The target was a type II toxin-antitoxin system VapC family toxin from Alphaproteobacteria.

Target sequence: MILLDTNVISELMRENPDPDVARWFSLNDGDAALPAIAVAELAFGIAKLPEGARRNALGQRLVEWRLRFADRSPGFTSNTAMLYGEIMANARRGGHNMAIPDAQIAAIALEHDCALATRNGRDFATTSVALINPWHAA

Starting nanobody, numbered sequentially along the chain: QVQLQESGGGLVQPGGSLRLSCIASGRTSSIAIVGWFRQVPGKERTFVSGIDFLIEKTYYVNSVKGRFTISRDRAKNTVYLQMNSLKPEDTAVYYCAALLKREDKAYWGQGTQVTVSS

The predicted pose of the binder on its target:
């Protein structure tokens, strides 16, 4: 199972996604998973947009993704929270100010033994999460 | 658990209309979203329209906007897809899916065939 970071999902939701990301996803969609934390970030980003065609189109794409990936949408639980605490403490000891959503997604990835697909592997450098960059995977 | 049953498919001429129904049974108060998908043989299911019960919004892909209308009858636990101005490219098996409020699990109906031809 490959966990999708918010930036990968955002790219795939664009009208003209990066062709390398689109090709990577077409080859890996059977293994892809939609973490609840990424849904939260996407939902917030969409809700901040003014009413109009762009907000409606992105909302439609997010509903489509939630329905298609419902069986592969791991959440953040109290078990996940224990891993999250270790990740954040370790990042701080290493001098990294890791964003809360990133640490939450990394914790989900570790709990489920998933690789994480992300554009920004640097943000996860203090973690043991296996990283894939779909922009450069091919 | 929730069970979904589609109905209302059939054969219709171009420009015609059909109304699909998605009837939910079981723990229907737990449904958060209902979506319609369609599938042409040899291709993956594609999203058509959805209704989000939590934020009270409806969604349509561009190819059906203005022609299709999704709606809900809470008393009958039914979601409708009114399909007007049907085109041959709308020919597919139509599936409804429901996402529950407290589970990351989707439930799917069995599908109903829609055929648009002269």
């Amino acid at each position: 199972m490959i966990l999708l970071d918010t930036n990968v999902i955002s790219e795939l939701m664009r009208e003209n996604p990066d062709p390398d990301v689109a090709r990577w996803f077409s080859l890996n969609d059977g293994d892809a998973a939609l973490p609840a934390i990424a849904v939260a970030e996407l939902a917030f980003g969409i809700a901040k947009l003014p009413e109009g065609a762009r907000r409606n189109a992105l909302g439609q794409r997010l509903v489509e993704w939630r329905l298609r990936f419902a069986d592969r949408s791991p959440g953040f639980t109290s078990n996940t929270a224990m891993l999250y605490g270790e990740i954040m403490a370790n990042a701080r000891r290493g001098g990294h100010n890791m964003a809360i959503p990133d640490a939450q997604i990394a914790a989900i990835a570790l709990e489920h033994d998933c690789a994480l697909a992300t554009r920004n592997g640097r943000d996860f450098a203090t973690t043991s999460v296996a990283l894939i960059n779909p922009w450069h995977a091919a | 658990q929730v069970q979904l049953q589609e109905s209302g498919g059939g054969l219709v001429q171009p420009g015609g209309s059909l109304r699909l129904s998605c009837i939910a049974s079981g723990r229907t108060s737990s449904i958060a979203i209902v979506g319609w998908f369609r599938q042409v043989p040899g291709k993956e299911r594609t999203f058509v329209s959805g209704i989000d019960f939590l934020i009270e919004k409806t969604y349509y892909v561009n190819s059906v906007k203005g022609r299709f209308t999704i709606s809900r009858d809470r008393a009958k636990n039914t979601v409708y897809l009114q399909m007007n101005s049907l085109k041959p490219e709308d020919t597919a098996v139509y599936y409804c899916a429901a996402l529950l409020k407290r589970e990351d699990k989707a439930y799917w109906g069995q599908g109903t065939q829609v055929t648009v031809s002269s």

All structures and effects on binding described here were computed, not measured.

The first variant carried p.Tyr59Thr in the binder's CDR2. The starting design, which served as the baseline, had no reliable docked position, so Tyr59 had no assignable contacts. Predicted affinity was lower with threonine, and the change was dropped. The variant could not be placed reliably either, leaving no contacts to explain the result.

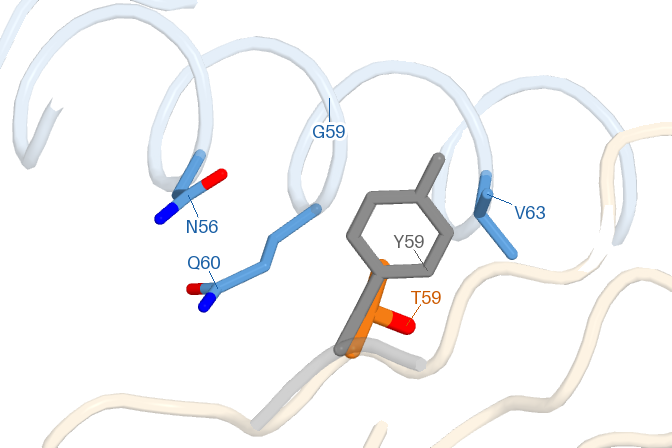
The p.Tyr59Thr change beside target Asn56, Gly59, Gln60 and Val63, with the old side chain gray, the new one orange and target residues blue. Throughout, dashed lines are the polar contacts of just the one model drawn; only those that persist from model to model count as bonds in the text.

Also in CDR2, p.Lys57Arg replaced a lysine whose partners were likewise unknown. This change was expected to enhance affinity, and the variant became the baseline. The nanobody now had a defined pose, in which Arg57 formed a salt bridge with target Glu51 and a hydrogen bond to target Asn56, despite the like charge of target Arg55 nearby. Both lysine and arginine are positive, so the gain probably came from arginine's longer reach and its flat guanidinium group, which can donate hydrogen bonds in several directions.

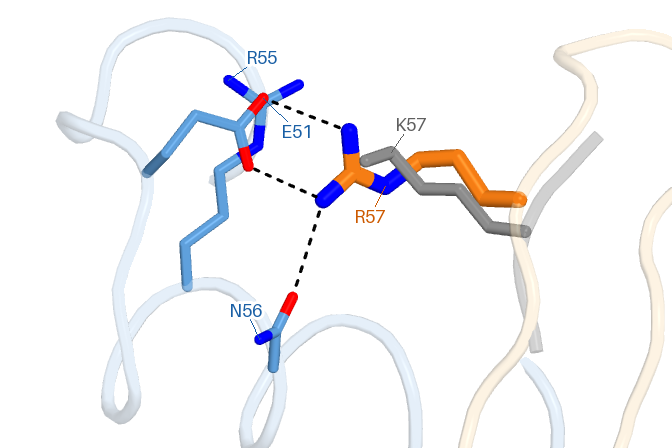
The p.Lys57Arg change with target Glu51, Arg55 and Asn56.

In CDR3, p.Asp104Pro altered a residue that rested against Ser73 in a target loop. Predicted affinity was essentially unchanged, and aspartate was retained. The proline only grazed target Ala70 and Asp71, while binder Ile33 gained packing against target Arg66. These shifts may have offset one another, or may simply have mattered little.

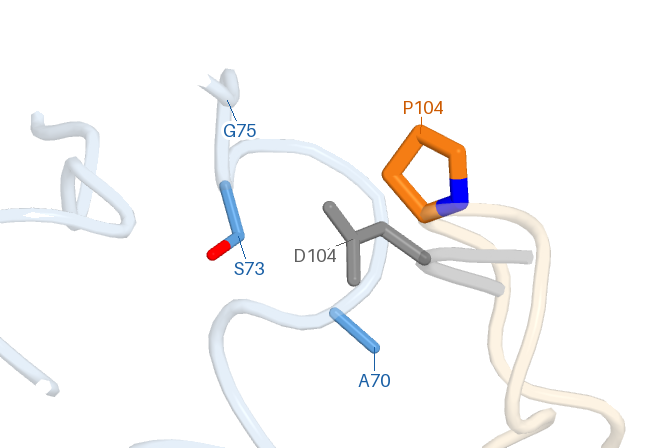
The p.Asp104Pro change with target Ala70, Ser73 and Gly75.

The next variant combined p.Arg57Ala and p.Tyr59Arg. In the baseline, Arg57 bonded to target Glu51 and Asn56, and Tyr59 lay against the target helix at Gly59, Gln60 and Val63. The pair was predicted to destabilize the complex severely and was discarded. No dependable pose remained. Alanine could not form the salt bridge, and arginine was probably a poor substitute for a ring lying flat on a helix, but the contributions of the two changes could not be separated.

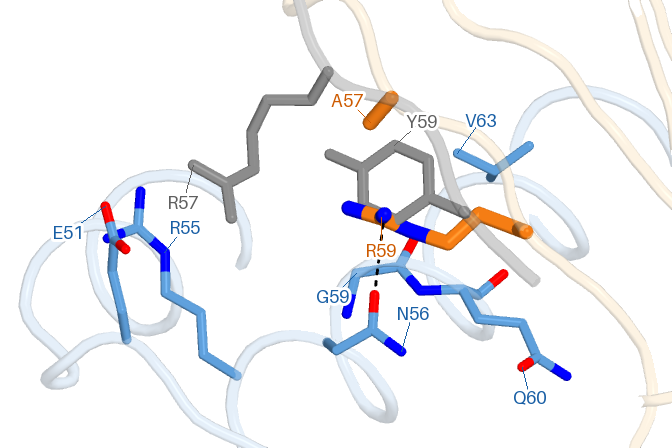
The p.Arg57Ala and p.Tyr59Arg changes with target Glu51, Arg55, Asn56, Gly59, Gln60 and Val63.

With p.Arg57Met, only the residue bonded to target Glu51 and Asn56 was replaced. The variant was a poorer predicted binder, so arginine stayed. Again the docking became uncertain. Methionine is long and flexible but uncharged and unable to donate a side-chain hydrogen bond, which suggested that length alone was not enough here.

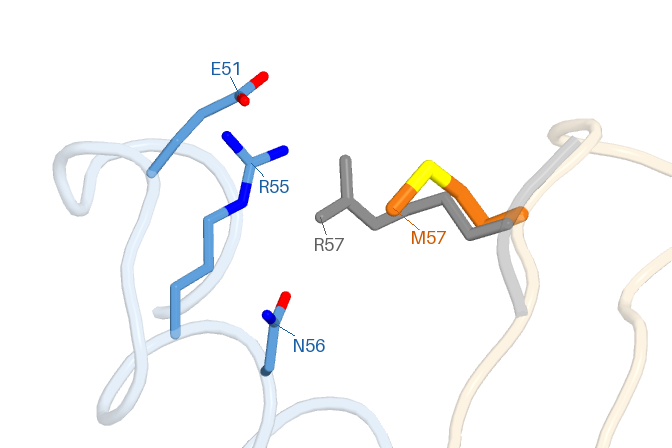
The p.Arg57Met change with target Glu51, Arg55 and Asn56.

In CDR1, p.Gly35Trp put the largest side chain in place of a glycine that made only slight contact with target Leu67. The change was computed to be strongly unfavorable and was rejected. The binder lost its defined placement. A glycine that close to the target may have been providing room for Leu67, room that an indole ring would have filled.

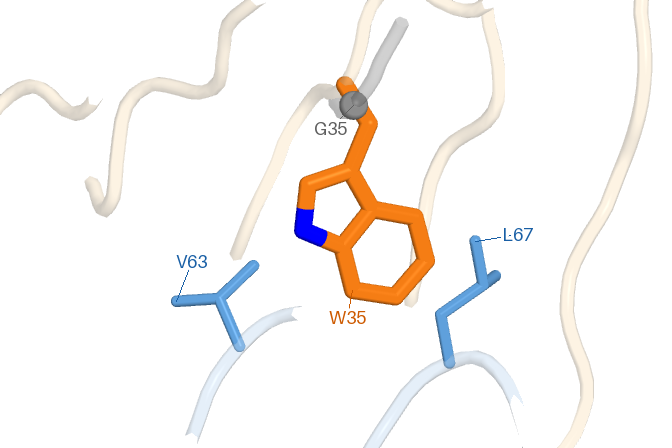
The p.Gly35Trp change with target Val63 and Leu67.

The change p.Ala98Pro, near the start of CDR3, affected another residue that just brushed target Leu67. Predicted affinity fell sharply, and alanine was kept. With no trustworthy pose, contacts offered no explanation. Proline lacks a backbone amide hydrogen and restricts backbone angles, so it may have distorted the strand leading into the loop.

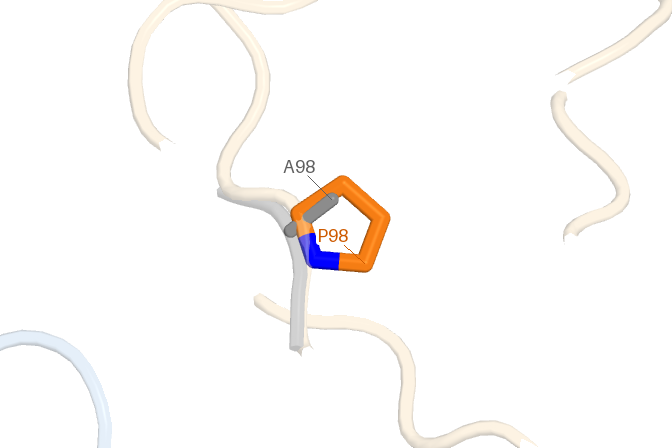
The p.Ala98Pro change, with no target residue close enough to be shown.

Back in CDR2, p.Thr58Ala shortened a residue that had no consistent contact with the target. This was predicted to stabilize the complex, and the variant became the baseline. Ala58 made no consistent contact either, but its neighbor Tyr59 now also packed against target Asn56. The benefit was therefore probably indirect, perhaps a small adjustment of the backbone that seated the tyrosine more fully.

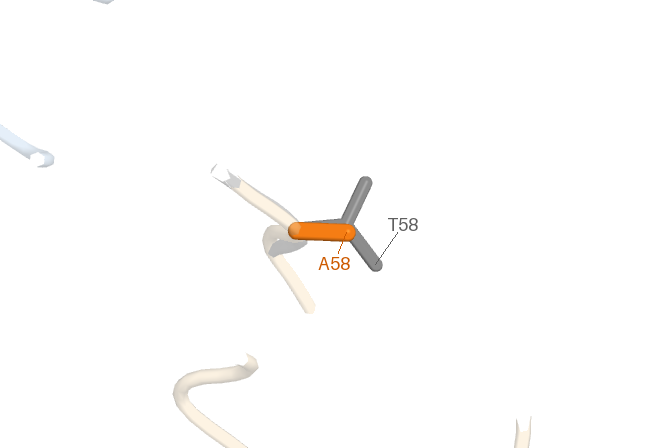
The p.Thr58Ala change, with no target residue near enough to appear.

Another variant paired p.Arg57Lys with p.Ala106Val in CDR3. Arg57 still bonded to target Glu51 and Asn56, while Ala106 lightly touched target Leu67, Ala70 and Asp71. Together the changes were expected to reduce affinity greatly, and neither was adopted. The complex had no reliable arrangement. This agreed with the earlier preference for arginine over lysine, although the branched valine may have added crowding; its own effect was not isolated.

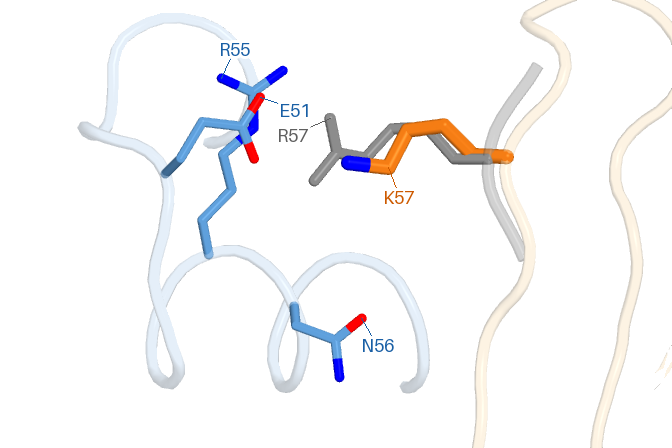
The p.Arg57Lys change with target Glu51, Arg55 and Asn56.

In CDR1, p.Ile33Phe replaced a side chain that packed against target Arg66 and Leu67. The result was a much poorer predicted binder, and the baseline stood. The variant could not be docked with confidence. Both residues are hydrophobic, so shape was the likely problem: a broad, rigid ring may not have fitted where the compact isoleucine had.

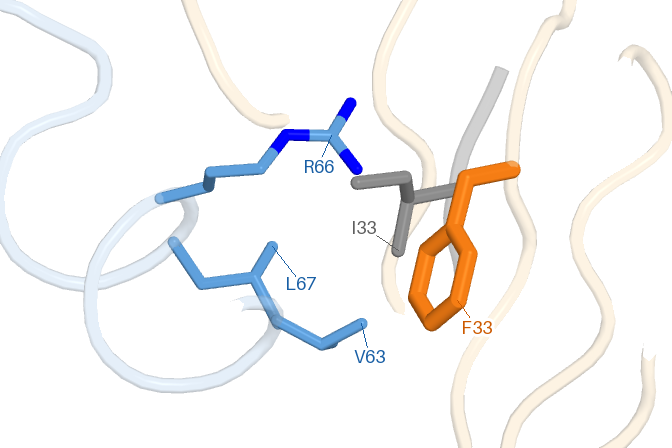
The p.Ile33Phe change with target Val63, Arg66 and Leu67.

The change p.Asp104Asn removed the charge from a CDR3 residue that, in the current baseline, only skimmed target Ala70 and Asp71. It was computed to be about neutral and was not carried forward. Asn104 packed against target Ser73 and formed a hydrogen bond to its backbone. Such a bond at an exposed edge may gain little, because it replaces bonds to water.

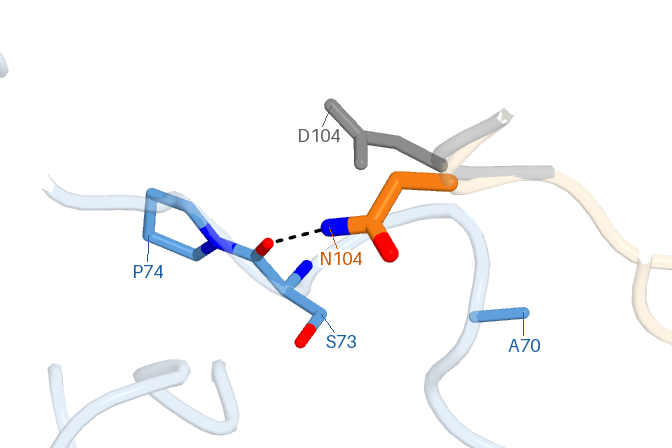
The p.Asp104Asn change with target Ala70, Ser73 and Pro74.

Next, p.Asp104Pro was tried on the baseline containing Ala58, where the aspartate had those same faint contacts with target Ala70 and Asp71. Predicted affinity hardly moved, and Asp104 remained. Proline touched the same residues just as lightly. The similar results for aspartate, asparagine and proline suggested that this position contributed little in these backgrounds.

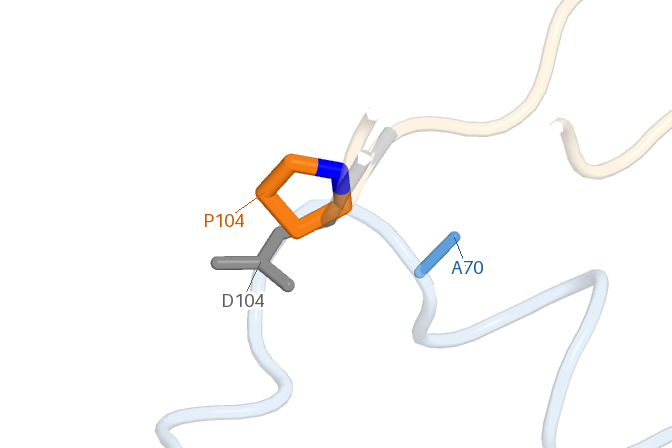
The p.Asp104Pro change with target Ala70.

At the base of CDR3, p.Ala97Met lengthened a residue in marginal contact with target Leu67. The change was predicted to destabilize the complex markedly and was set aside. No credible pose was found. As at binder position 35, a light contact had not necessarily meant spare room, and methionine may have crowded Leu67 or the binder's own neighboring residues.

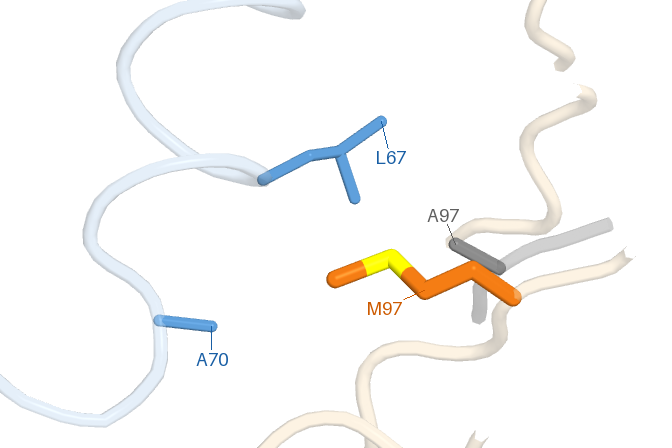
The p.Ala97Met change with target Leu67 and Ala70.

A further variant combined p.Leu54Tyr in CDR2 with p.Leu99Ile in CDR3. Leu54 had grazed target Arg66, and Leu99 had been in loose contact with target Arg66, Leu67 and Ala70. Predicted affinity was higher, and both changes entered the baseline. Ile99 packed properly against those residues, whereas Tyr54 had no persistent target contact, and a salt bridge from binder Asp52 to target Arg66 disappeared. Isoleucine branches closer to the backbone than leucine and may have fitted this patch better, but neither change was tested alone, so neither could be given the credit.

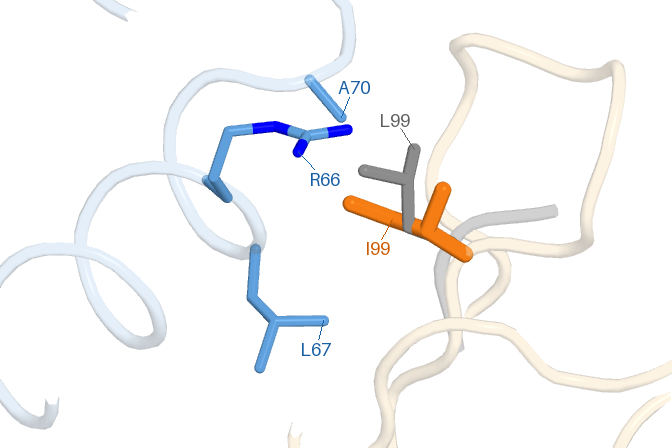
The p.Leu99Ile change with target Arg66, Leu67 and Ala70.

With p.Ile33Met, an unbranched side chain replaced the isoleucine lying against target Arg66 and Leu67. This was expected to reduce affinity, and isoleucine was retained. Met33 kept those contacts and also reached target Val63, so the contacts alone did not explain the decline. Immobilizing a flexible methionine may have cost more than the added packing returned. Taken with the phenylalanine result, this suggested a preference for a compact, branched residue.

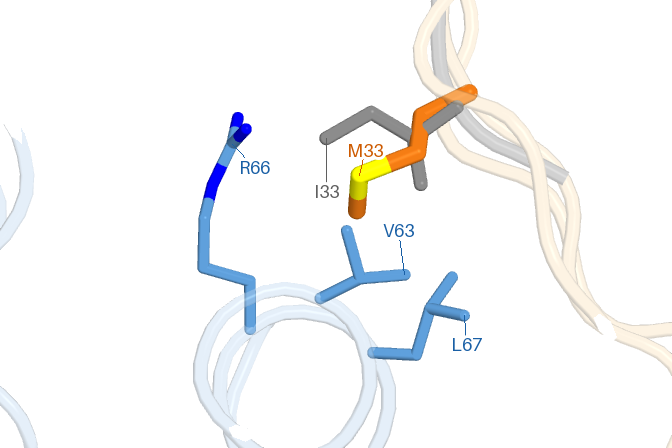
The p.Ile33Met change with target Val63, Arg66 and Leu67.

The best design overall carried p.Leu54Tyr, p.Lys57Arg, p.Thr58Ala and p.Leu99Ile. It was a far better predicted binder than the starting nanobody, although its modelled interface was only moderately certain.

Final sequence: QVQLQESGGGLVQPGGSLRLSCIASGRTSSIAIVGWFRQVPGKERTFVSGIDFYIERAYYVNSVKGRFTISRDRAKNTVYLQMNSLKPEDTAVYYCAAILKREDKAYWGQGTQVTVSS

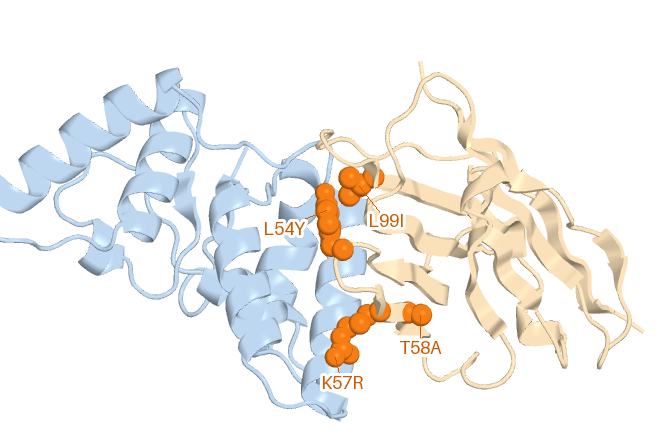
The whole final complex, with the target pale blue, the binder pale orange and side chains that differ from the start shown as orange spheres.

For this target, the predictions favored a binder that lay along the helix running from target Arg55 to Arg68 and reached the flanking loops. Binder position 57 called for arginine, paired with target Glu51, in preference to lysine or methionine. Tyrosine at binder position 59 covered target Asn56, Gly59, Gln60 and Val63, and alanine was favored over threonine beside it at position 58. Compact, branched hydrophobic residues suited the patch at target Arg66 and Leu67: Ile33 and, on less direct evidence, Ile99, which also met target Ala70.

The binder's framework contributed as well, though it was never varied. Phe47 packed against target Gln60, Val63 and Glu64, Phe37 lay against target Leu67 and Arg68, and the backbone of Arg45 formed a hydrogen bond with target Arg68. Binder Asp104 formed a salt bridge with target Arg66 in the final model, but had been replaceable in earlier baselines. The predictions argued against bulky side chains at binder positions 35 and 97 near target Leu67, proline at 98, phenylalanine or methionine at 33, and giving up the arginine at 57.